The target was an ArsR-type helix-turn-helix domain-containing protein from Pyrobaculum, possibly just one domain of it. Its site combined a helical surface with neighboring loops and strands, mixing nonpolar side chains with several arginines.

Target sequence: MPRSKVVLEFVRGRGCVRVSDVAEAFGISRPSAARHLRKLRDAGFLRMYALGPVAYYCIGQFMESMAKHPLWGRFIEAVRRRADGRPLASIRLSKLLRAVGIEPVAVNLMTAAQLLRQMFSRCERRGKTQVCLK

Starting minibinder: MTEEELDALLQLYNKAKEEYKKAKKEGKKFVTVSFKRGNVEITITLDTSYSLDENLNRFFKVLDKLGFFIF

The predicted pose of the binder on its target:
Amino acid sequence: MPRSKVVLEFVRGRGCVRVSDVAEAFGISRPSAARHLRKLRDAGFLRMYALGPVAYYCIGQFMESMAKHPLWGRFIEAVRRRADGRPLASIRLSKLLRAVGIEPVAVNLMTAAQLLRQMFSRCERRGKTQVCLK
Amino acid sequence: MTEEELDALLQLYNKAKEEYKKAKKEGKKFVTVSFKRGNVEITITLDTSYSLDENLNRFFKVLDKLGFFIF
Repeated sequence: MPRSKVVLEFVRGRGCVRVSDVAEAFGISRPSAARHLRKLRDAGFLRMYALGPVAYYCIGQFMESMAKHPLWGRFIEAVRRRADGRPLASIRLSKLLRAVGIEPVAVNLMTAAQLLRQMFSRCERRGKTQVCLK
Repeated sequence: MTEEELDALLQLYNKAKEEYKKAKKEGKKFVTVSFKRGNVEITITLDTSYSLDENLNRFFKVLDKLGFFIF
């Protein structure tokens, strides 16, 4: 059983984690991993973000913390590069996820969609509604 | 994918989790879960001989091929 301090350092290195990430990394049950993460949240070291059925435990604010993640940070940067001066409407999420090393399984597709929802908003250009980086 | 479609998928995911657990406890092999969003009804059949994750991953692969995850 890892100490909660070791779990905290794991989260700090990744920015955000799911319960399953901790369970896999330390070879412990999901209930045990969840208890560690809840303890750290209750002590004020982590914040929990529910993205529908997916919960992330983060060192700070969600977008800032995900930007520090080794893979999700690369995903966010890849999206920003594609959206710089271009319409975003032609990006297939599974292709982009694979390009940055994220398996496009259900939870990761949902996470990617939630990240894009937070990165983009409607804007008005020439009287037409478009999708723009925030 | 629209925000309405994303919200429908999030709700379907939650409903599928609940119905899978119930079906597993009752010893049922299959359970069908559906959710309507506007003119679209999303339906999935869960096979309890596979994990919930395996069921959902297969379903999301189909959605991806149909273009639901193009932004």

Every structure and outcome here was a model's prediction, not an experimental measurement. Each candidate was made from the best design so far, the template, and compared with it.

## Candidate 1: L10K

Leu10, in the binder's first helix, rested on target Met110. Edited by L10K, the binder was predicted to bind more strongly, and it became the template.

Lys10 kept Met110, reached target Leu51 and Gly52, and hydrogen-bonded to target Gln114, although two salt bridges disappeared elsewhere. Lysine's long carbon chain and charged tip probably suited this partly polar patch.

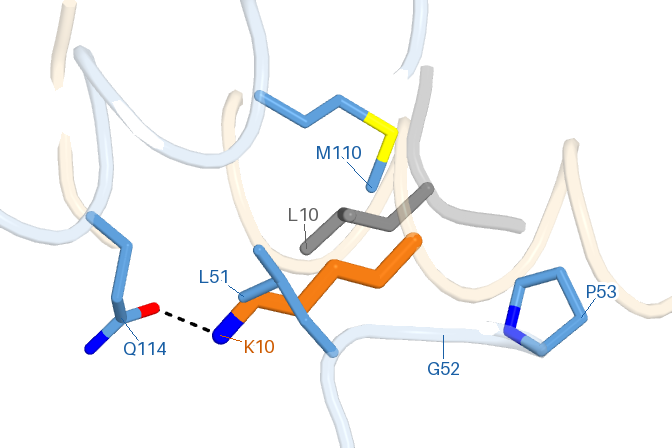
L10K beside target Leu51, Gly52, Met110 and Gln114, with the old side chain gray, the new one orange and target residues blue. Dashes in these pictures mark polar contacts in a single prediction; only those that persist from model to model count as bonds in the text.

## Candidate 2: M1T and L6F

Binder Met1 grazed target Ala113 and Arg117, while Leu6, in the first helix, lay against both and Gln114. Predicted affinity worsened sharply.

Thr1 made no steady contact, and Phe6 lost Gln114. The ring may have fitted poorly against the target helix, but neither change was tested alone.

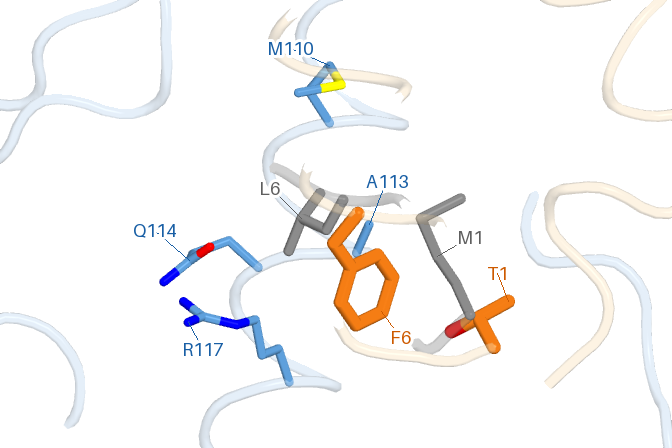
M1T and L6F near target Ala113, Gln114 and Arg117.

## Candidate 3: I70D and F71M

In the binder's tail, Ile70 touched target Ser90 and Arg92. Phe71 filled a largely nonpolar pocket including target Val79, Ile91, Leu96, Leu116 and Phe120, and formed a backbone hydrogen bond with Ile91. The model suggested lower affinity for the pair.

Asp70 only brushed the target. Met71 kept the backbone bond but reached less of the pocket. Either loss of packing could have been responsible.

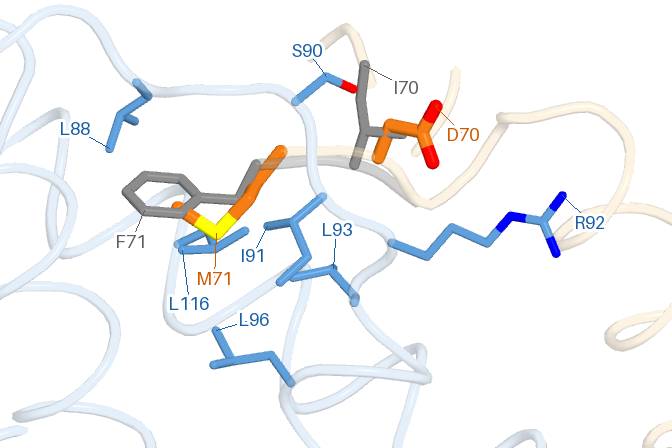
I70D and F71M near target Ser90, Ile91 and Arg92.

## Candidate 4: Y13F and F71L

Tyr13, in the binder's first helix, lay on target Pro53 and Met110, and Phe71 occupied the pocket. Against the template, this variant tied on predicted affinity.

Both replacements kept their predecessors' contacts, suggesting that neither the tyrosine hydroxyl nor a ring in the pocket was essential here.

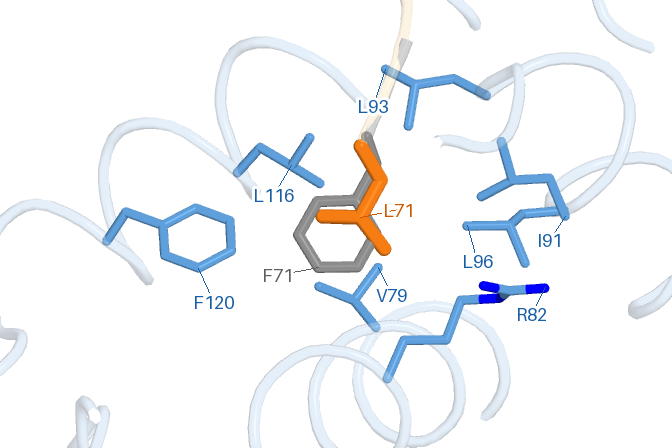
F71L among target Val79, Ile91, Leu96, Leu116 and Phe120.

## Candidate 5: Y13F and F71A

The same two binder residues were changed, Tyr13 on target Pro53 and Met110, and Phe71 in the pocket. With these changes in place, the binder was expected to bind more loosely.

Phe13 kept its partners and added target Val54, but Ala71 retained only the backbone bond. Since candidate 4 also carried Y13F, the difference traced to position 71, where a methyl group was probably too small.

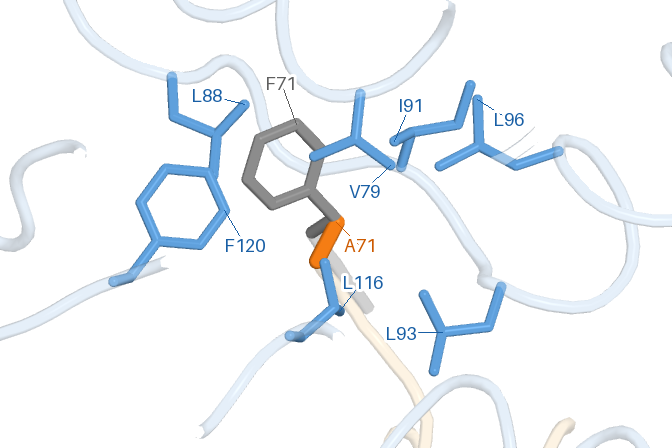
F71A among target Val79, Ile91, Leu96, Leu116 and Phe120.

## Candidate 6: E3R

Glu3, early in the binder's first helix, formed a salt bridge with target Arg117. Edited by E3R, the binder was predicted to bind about as strongly.

Arg3 still touched Arg117 despite their like charges. The bridge apparently contributed little, as is common for ion pairs exposed to water.

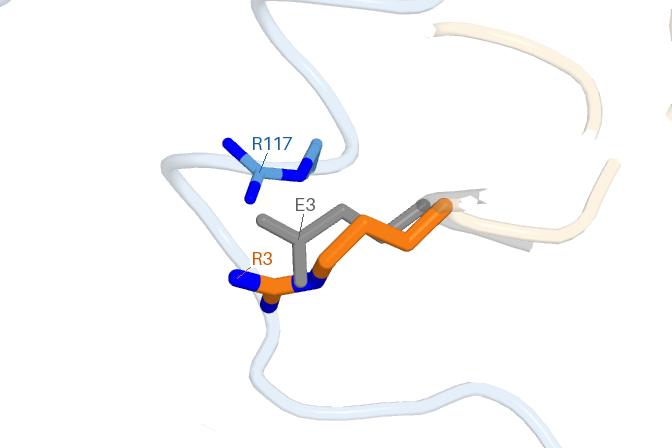
E3R beside target Arg117.

## Candidate 7: T2S and I70R

Binder Thr2 skimmed target Arg117, and Ile70 rested on target Ser90 and Arg92. Computed affinity was maintained, and the template stayed.

Ser2 had no steady partner. Arg70 hydrogen-bonded to Ser90 and lay along target Ile91 and Arg92, where charge repulsion may have offset the new bonds.

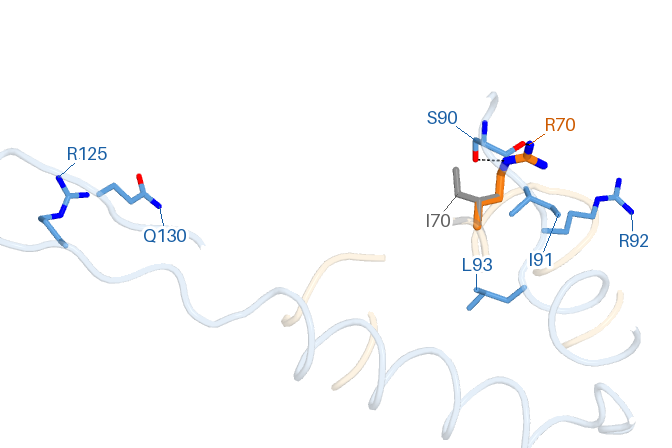
I70R beside target Ser90, Ile91 and Arg92.

## Candidate 8: L6E and F71W

Binder Leu6 lay against target Ala113, Gln114 and Arg117, and Phe71 sat in the pocket. The model suggested far lower affinity.

It could not place this binder reliably, so contacts offered no explanation. A partly buried charge or an oversized ring could each have hurt.

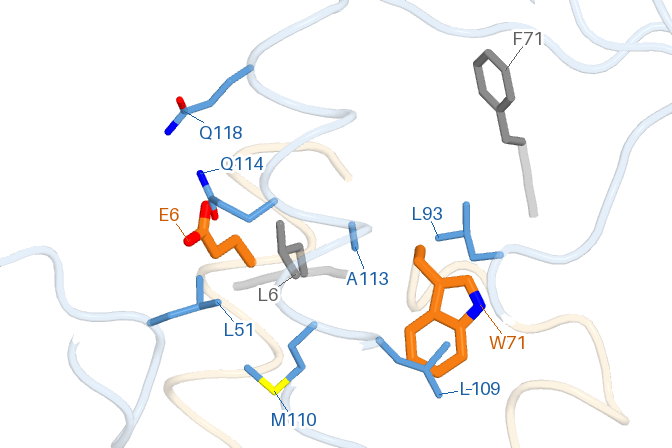
L6E and F71W, laid onto the template's pose, near target Leu93, Ala113 and Gln114.

## Candidate 9: E3D and F60A

Binder Glu3 paired with target Arg117, and Phe60, in the second helix, covered target Ala106, Leu109 and Met110. This variant beat the template on predicted affinity and replaced it.

Asp3 kept the salt bridge, while Ala60 touched only Ala106. Elsewhere, binder Lys17 reached target Pro53, and binder Asp53 formed a salt bridge with target Arg30. Removing bulk perhaps let the helices settle better, though the two changes were not separated.

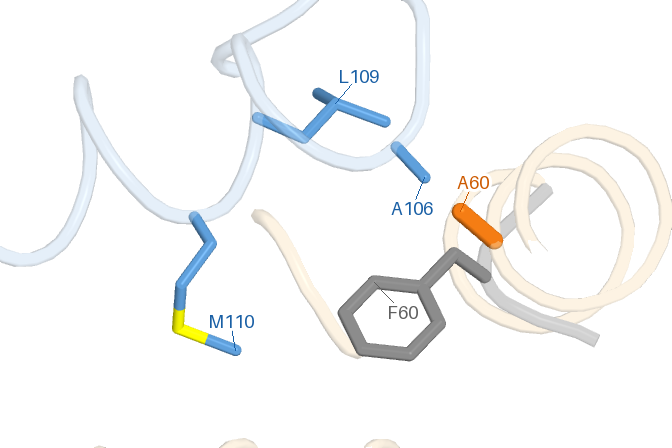
F60A facing target Ala106, Leu109 and Met110.

## Candidate 10: A60L and F71Y

Binder Ala60 touched target Ala106, and Phe71 was lodged in the pocket. With both changed, the binder was expected to bind far more loosely.

The pose shifted. Leu60 still met Ala106, but Tyr71 left the pocket for target Ser94, Pro104 and Leu109, and the first helix lost contacts around target Gly52. An unwelcome hydroxyl in the pocket, bulk at position 60, or both may have caused this.

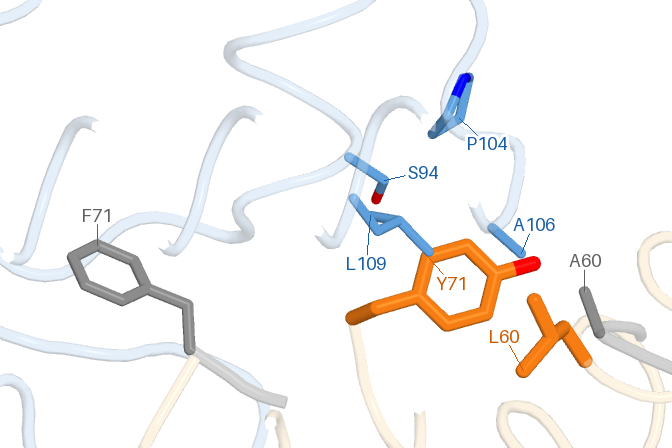
A60L and F71Y near target Ser94, Pro104, Ala106 and Leu109, with the old binder laid onto the new pose.

## Candidate 11: N57Y

Asn57, in the binder's second helix, touched target Val105 and hydrogen-bonded to the backbone of target Ala106. Edited by N57Y, the binder was predicted to bind much less strongly.

No dependable pose emerged. Tyrosine was probably too large to reproduce the small amide's close approach to the backbone.

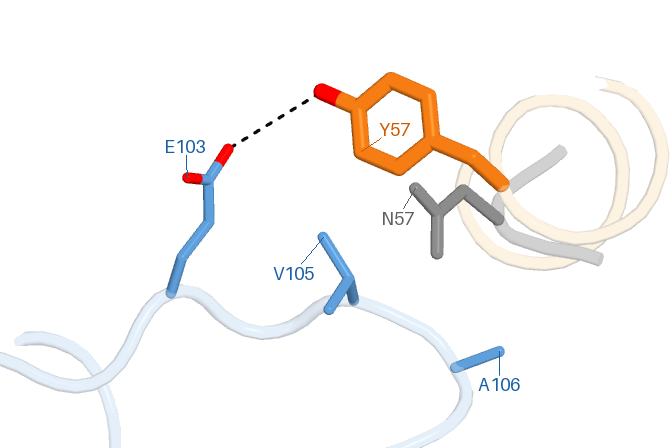
N57Y near target Val105 and Ala106.

## Candidate 12: K10L and D64T

Binder Lys10 spanned target Leu51, Gly52, Met110 and Gln114, while Asp64, in the second helix, hydrogen-bonded to target Ser94. Predicted affinity fell steeply.

The pose was too uncertain to interpret. Undoing L10K plausibly contributed, but the share due to D64T remained unknown.

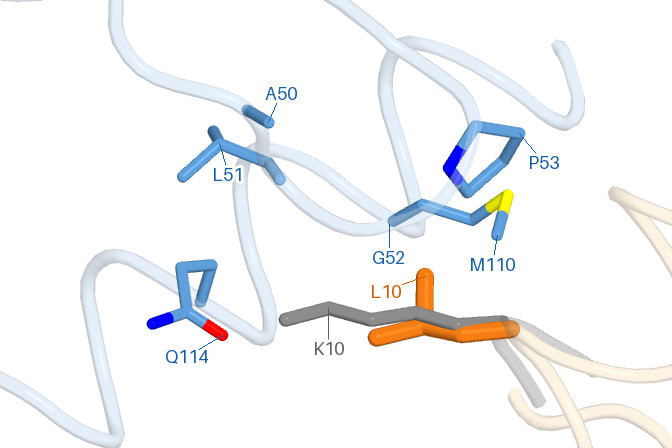
K10L near target Leu51, Gly52, Met110 and Gln114.

## Candidate 13: F69K

Phe69, in the binder's tail, lay on target Leu93 and Leu109 and shared a backbone hydrogen bond with Leu93. The model suggested that F69K left affinity far lower.

No convincing complex formed. A charged side chain was presumably a poor partner for two leucines.

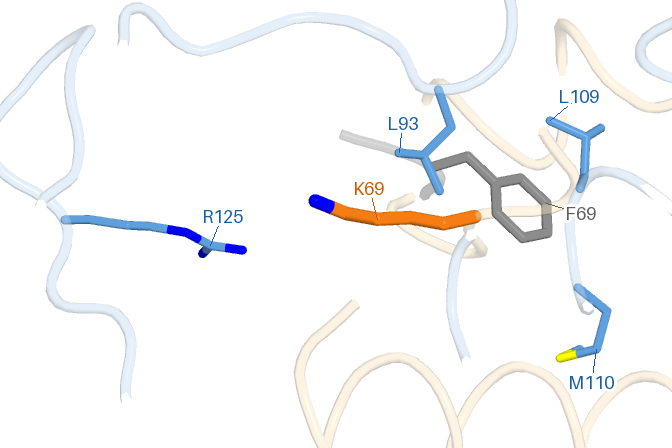
F69K, laid onto the template's pose, near target Leu93 and Leu109.

## Candidate 14: F69I

Binder Phe69, on target Leu93 and Leu109, was next changed to isoleucine. Against the template, this variant lost heavily on predicted affinity.

Again the placement was unreliable. Since a nonpolar replacement fared badly too, the ring's size and flat shape probably mattered.

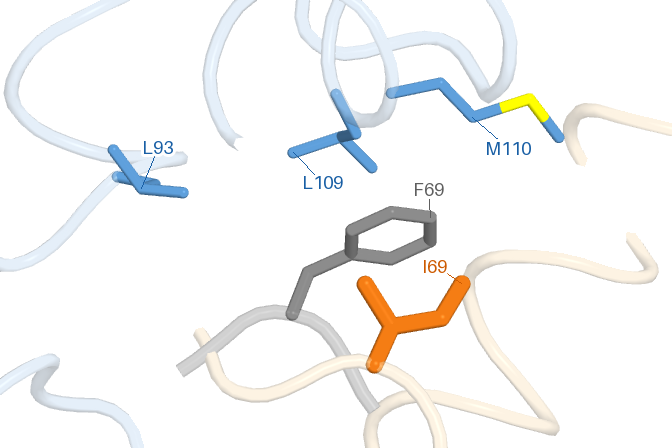
F69I near target Leu93, Leu109 and Met110.

## Candidate 15: D3E and N14Q

Binder Asp3 paired with target Arg117, and Asn14, in the first helix, touched target Gly52. With both lengthened, the binder was expected to bind about as before, and the template stayed.

Glu3 kept the salt bridge, and Gln14 moved to target Pro53. Both retained their chemistry, which likely explained the tie.

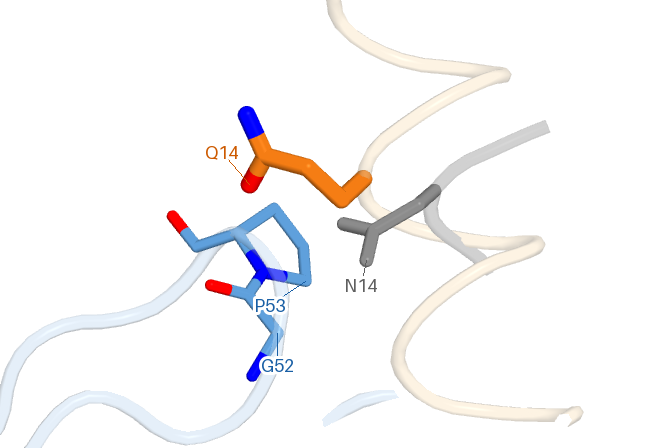
N14Q beside target Gly52 and Pro53.

## Candidate 16: N14L and K17I

In the binder's first helix, Asn14 touched target Gly52 and Lys17 touched target Pro53. Edited at both, the binder was predicted to bind more strongly, and it became the template.

Leu14 covered both target residues, Ile17 stayed on Pro53, and binder Leu56 reached target Ala106. Nonpolar side chains probably suited this glycine-proline loop, though the credit belonged to the pair.

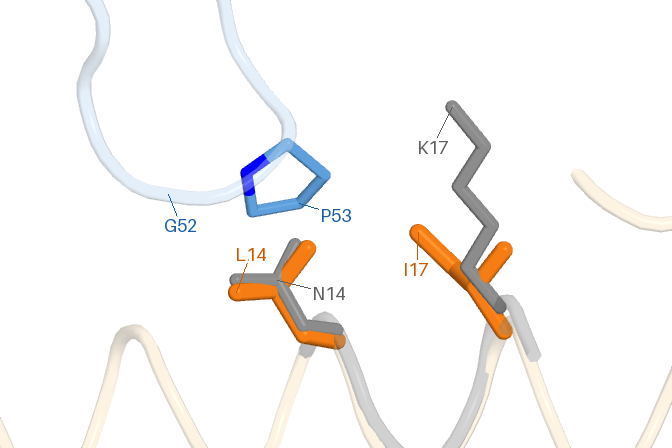
N14L and K17I beside target Gly52 and Pro53.

## Candidate 17: D3E and A60F

Binder Asp3 paired with target Arg117, and Ala60 touched target Ala106. Computed affinity worsened.

Glu3 kept the bridge and Phe60 regained target Leu109 and Met110, but binder Tyr13 lost a hydrogen bond to Ala106, and Leu56 lost contact with it. As D3E had been tolerated in candidate 15, crowding by the ring was the likelier cause.

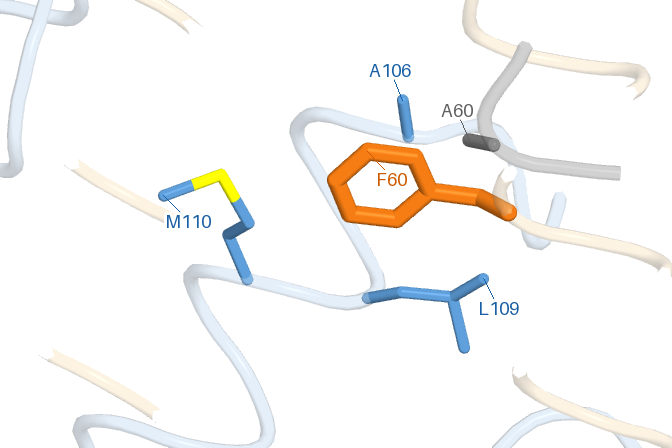
A60F facing target Ala106, Leu109 and Met110.

## Candidate 18: D3E and K10L

Binder Asp3 paired with target Arg117, while Lys10 lay on target Leu51, Gly52 and Met110 and hydrogen-bonded to Gln114. The model suggested far lower affinity.

Glu3 had no steady contact, and Leu10 kept only Met110. Together with candidate 1, this pointed to the lysine's lost reach and hydrogen bond.

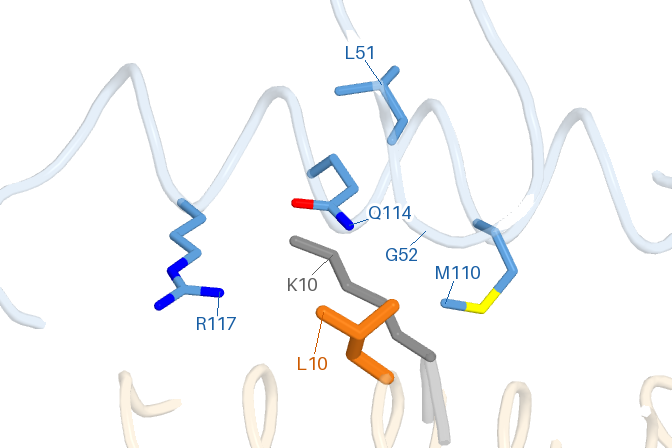
K10L near target Leu51, Gly52, Met110 and Gln114.

## What the predictions favored

Candidate 16 was the best overall, carrying E3D, L10K, N14L, K17I and F60A. Its interface was modelled with confidence, and its predicted binding was far better than the starting design's.

Final sequence: MTDEELDALKQLYLKAIEEYKKAKKEGKKFVTVSFKRGNVEITITLDTSYSLDENLNRFAKVLDKLGFFIF

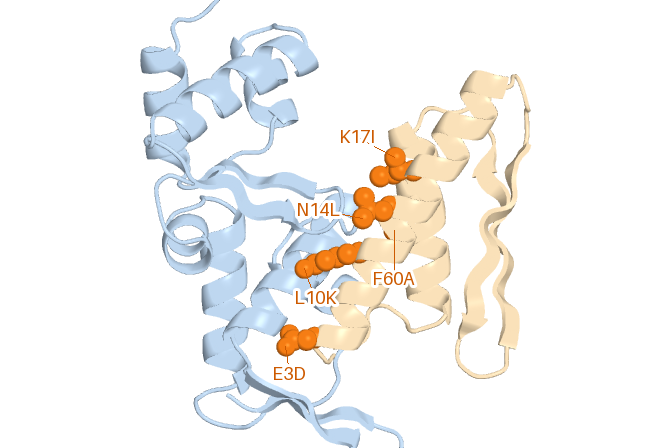
The final complex, with the target pale blue, the binder pale orange and side chains that differ from the start as orange spheres.

On the binder's first helix, the predictions favored lysine at 10 to reach target Gln114, a ring at 13, and the nonpolar pair Leu14 and Ile17 over target Gly52 and Pro53. Leu6 seemed best kept, although it was never changed alone, while the charge at 3 mattered little.

On the second helix, they favored Asn57 against the backbone of target Ala106 and, less certainly, a small residue at 60 and Asp64 near target Ser94. In the tail, they favored phenylalanine at 69 on target Leu93 and Leu109, and phenylalanine or leucine at 71 in the pocket.

They argued against leucine at 10, bulk at 57 or 60, lysine or isoleucine at 69, and alanine at 71. Methionine, tyrosine and tryptophan at 71 were also suspect, though each came with another change.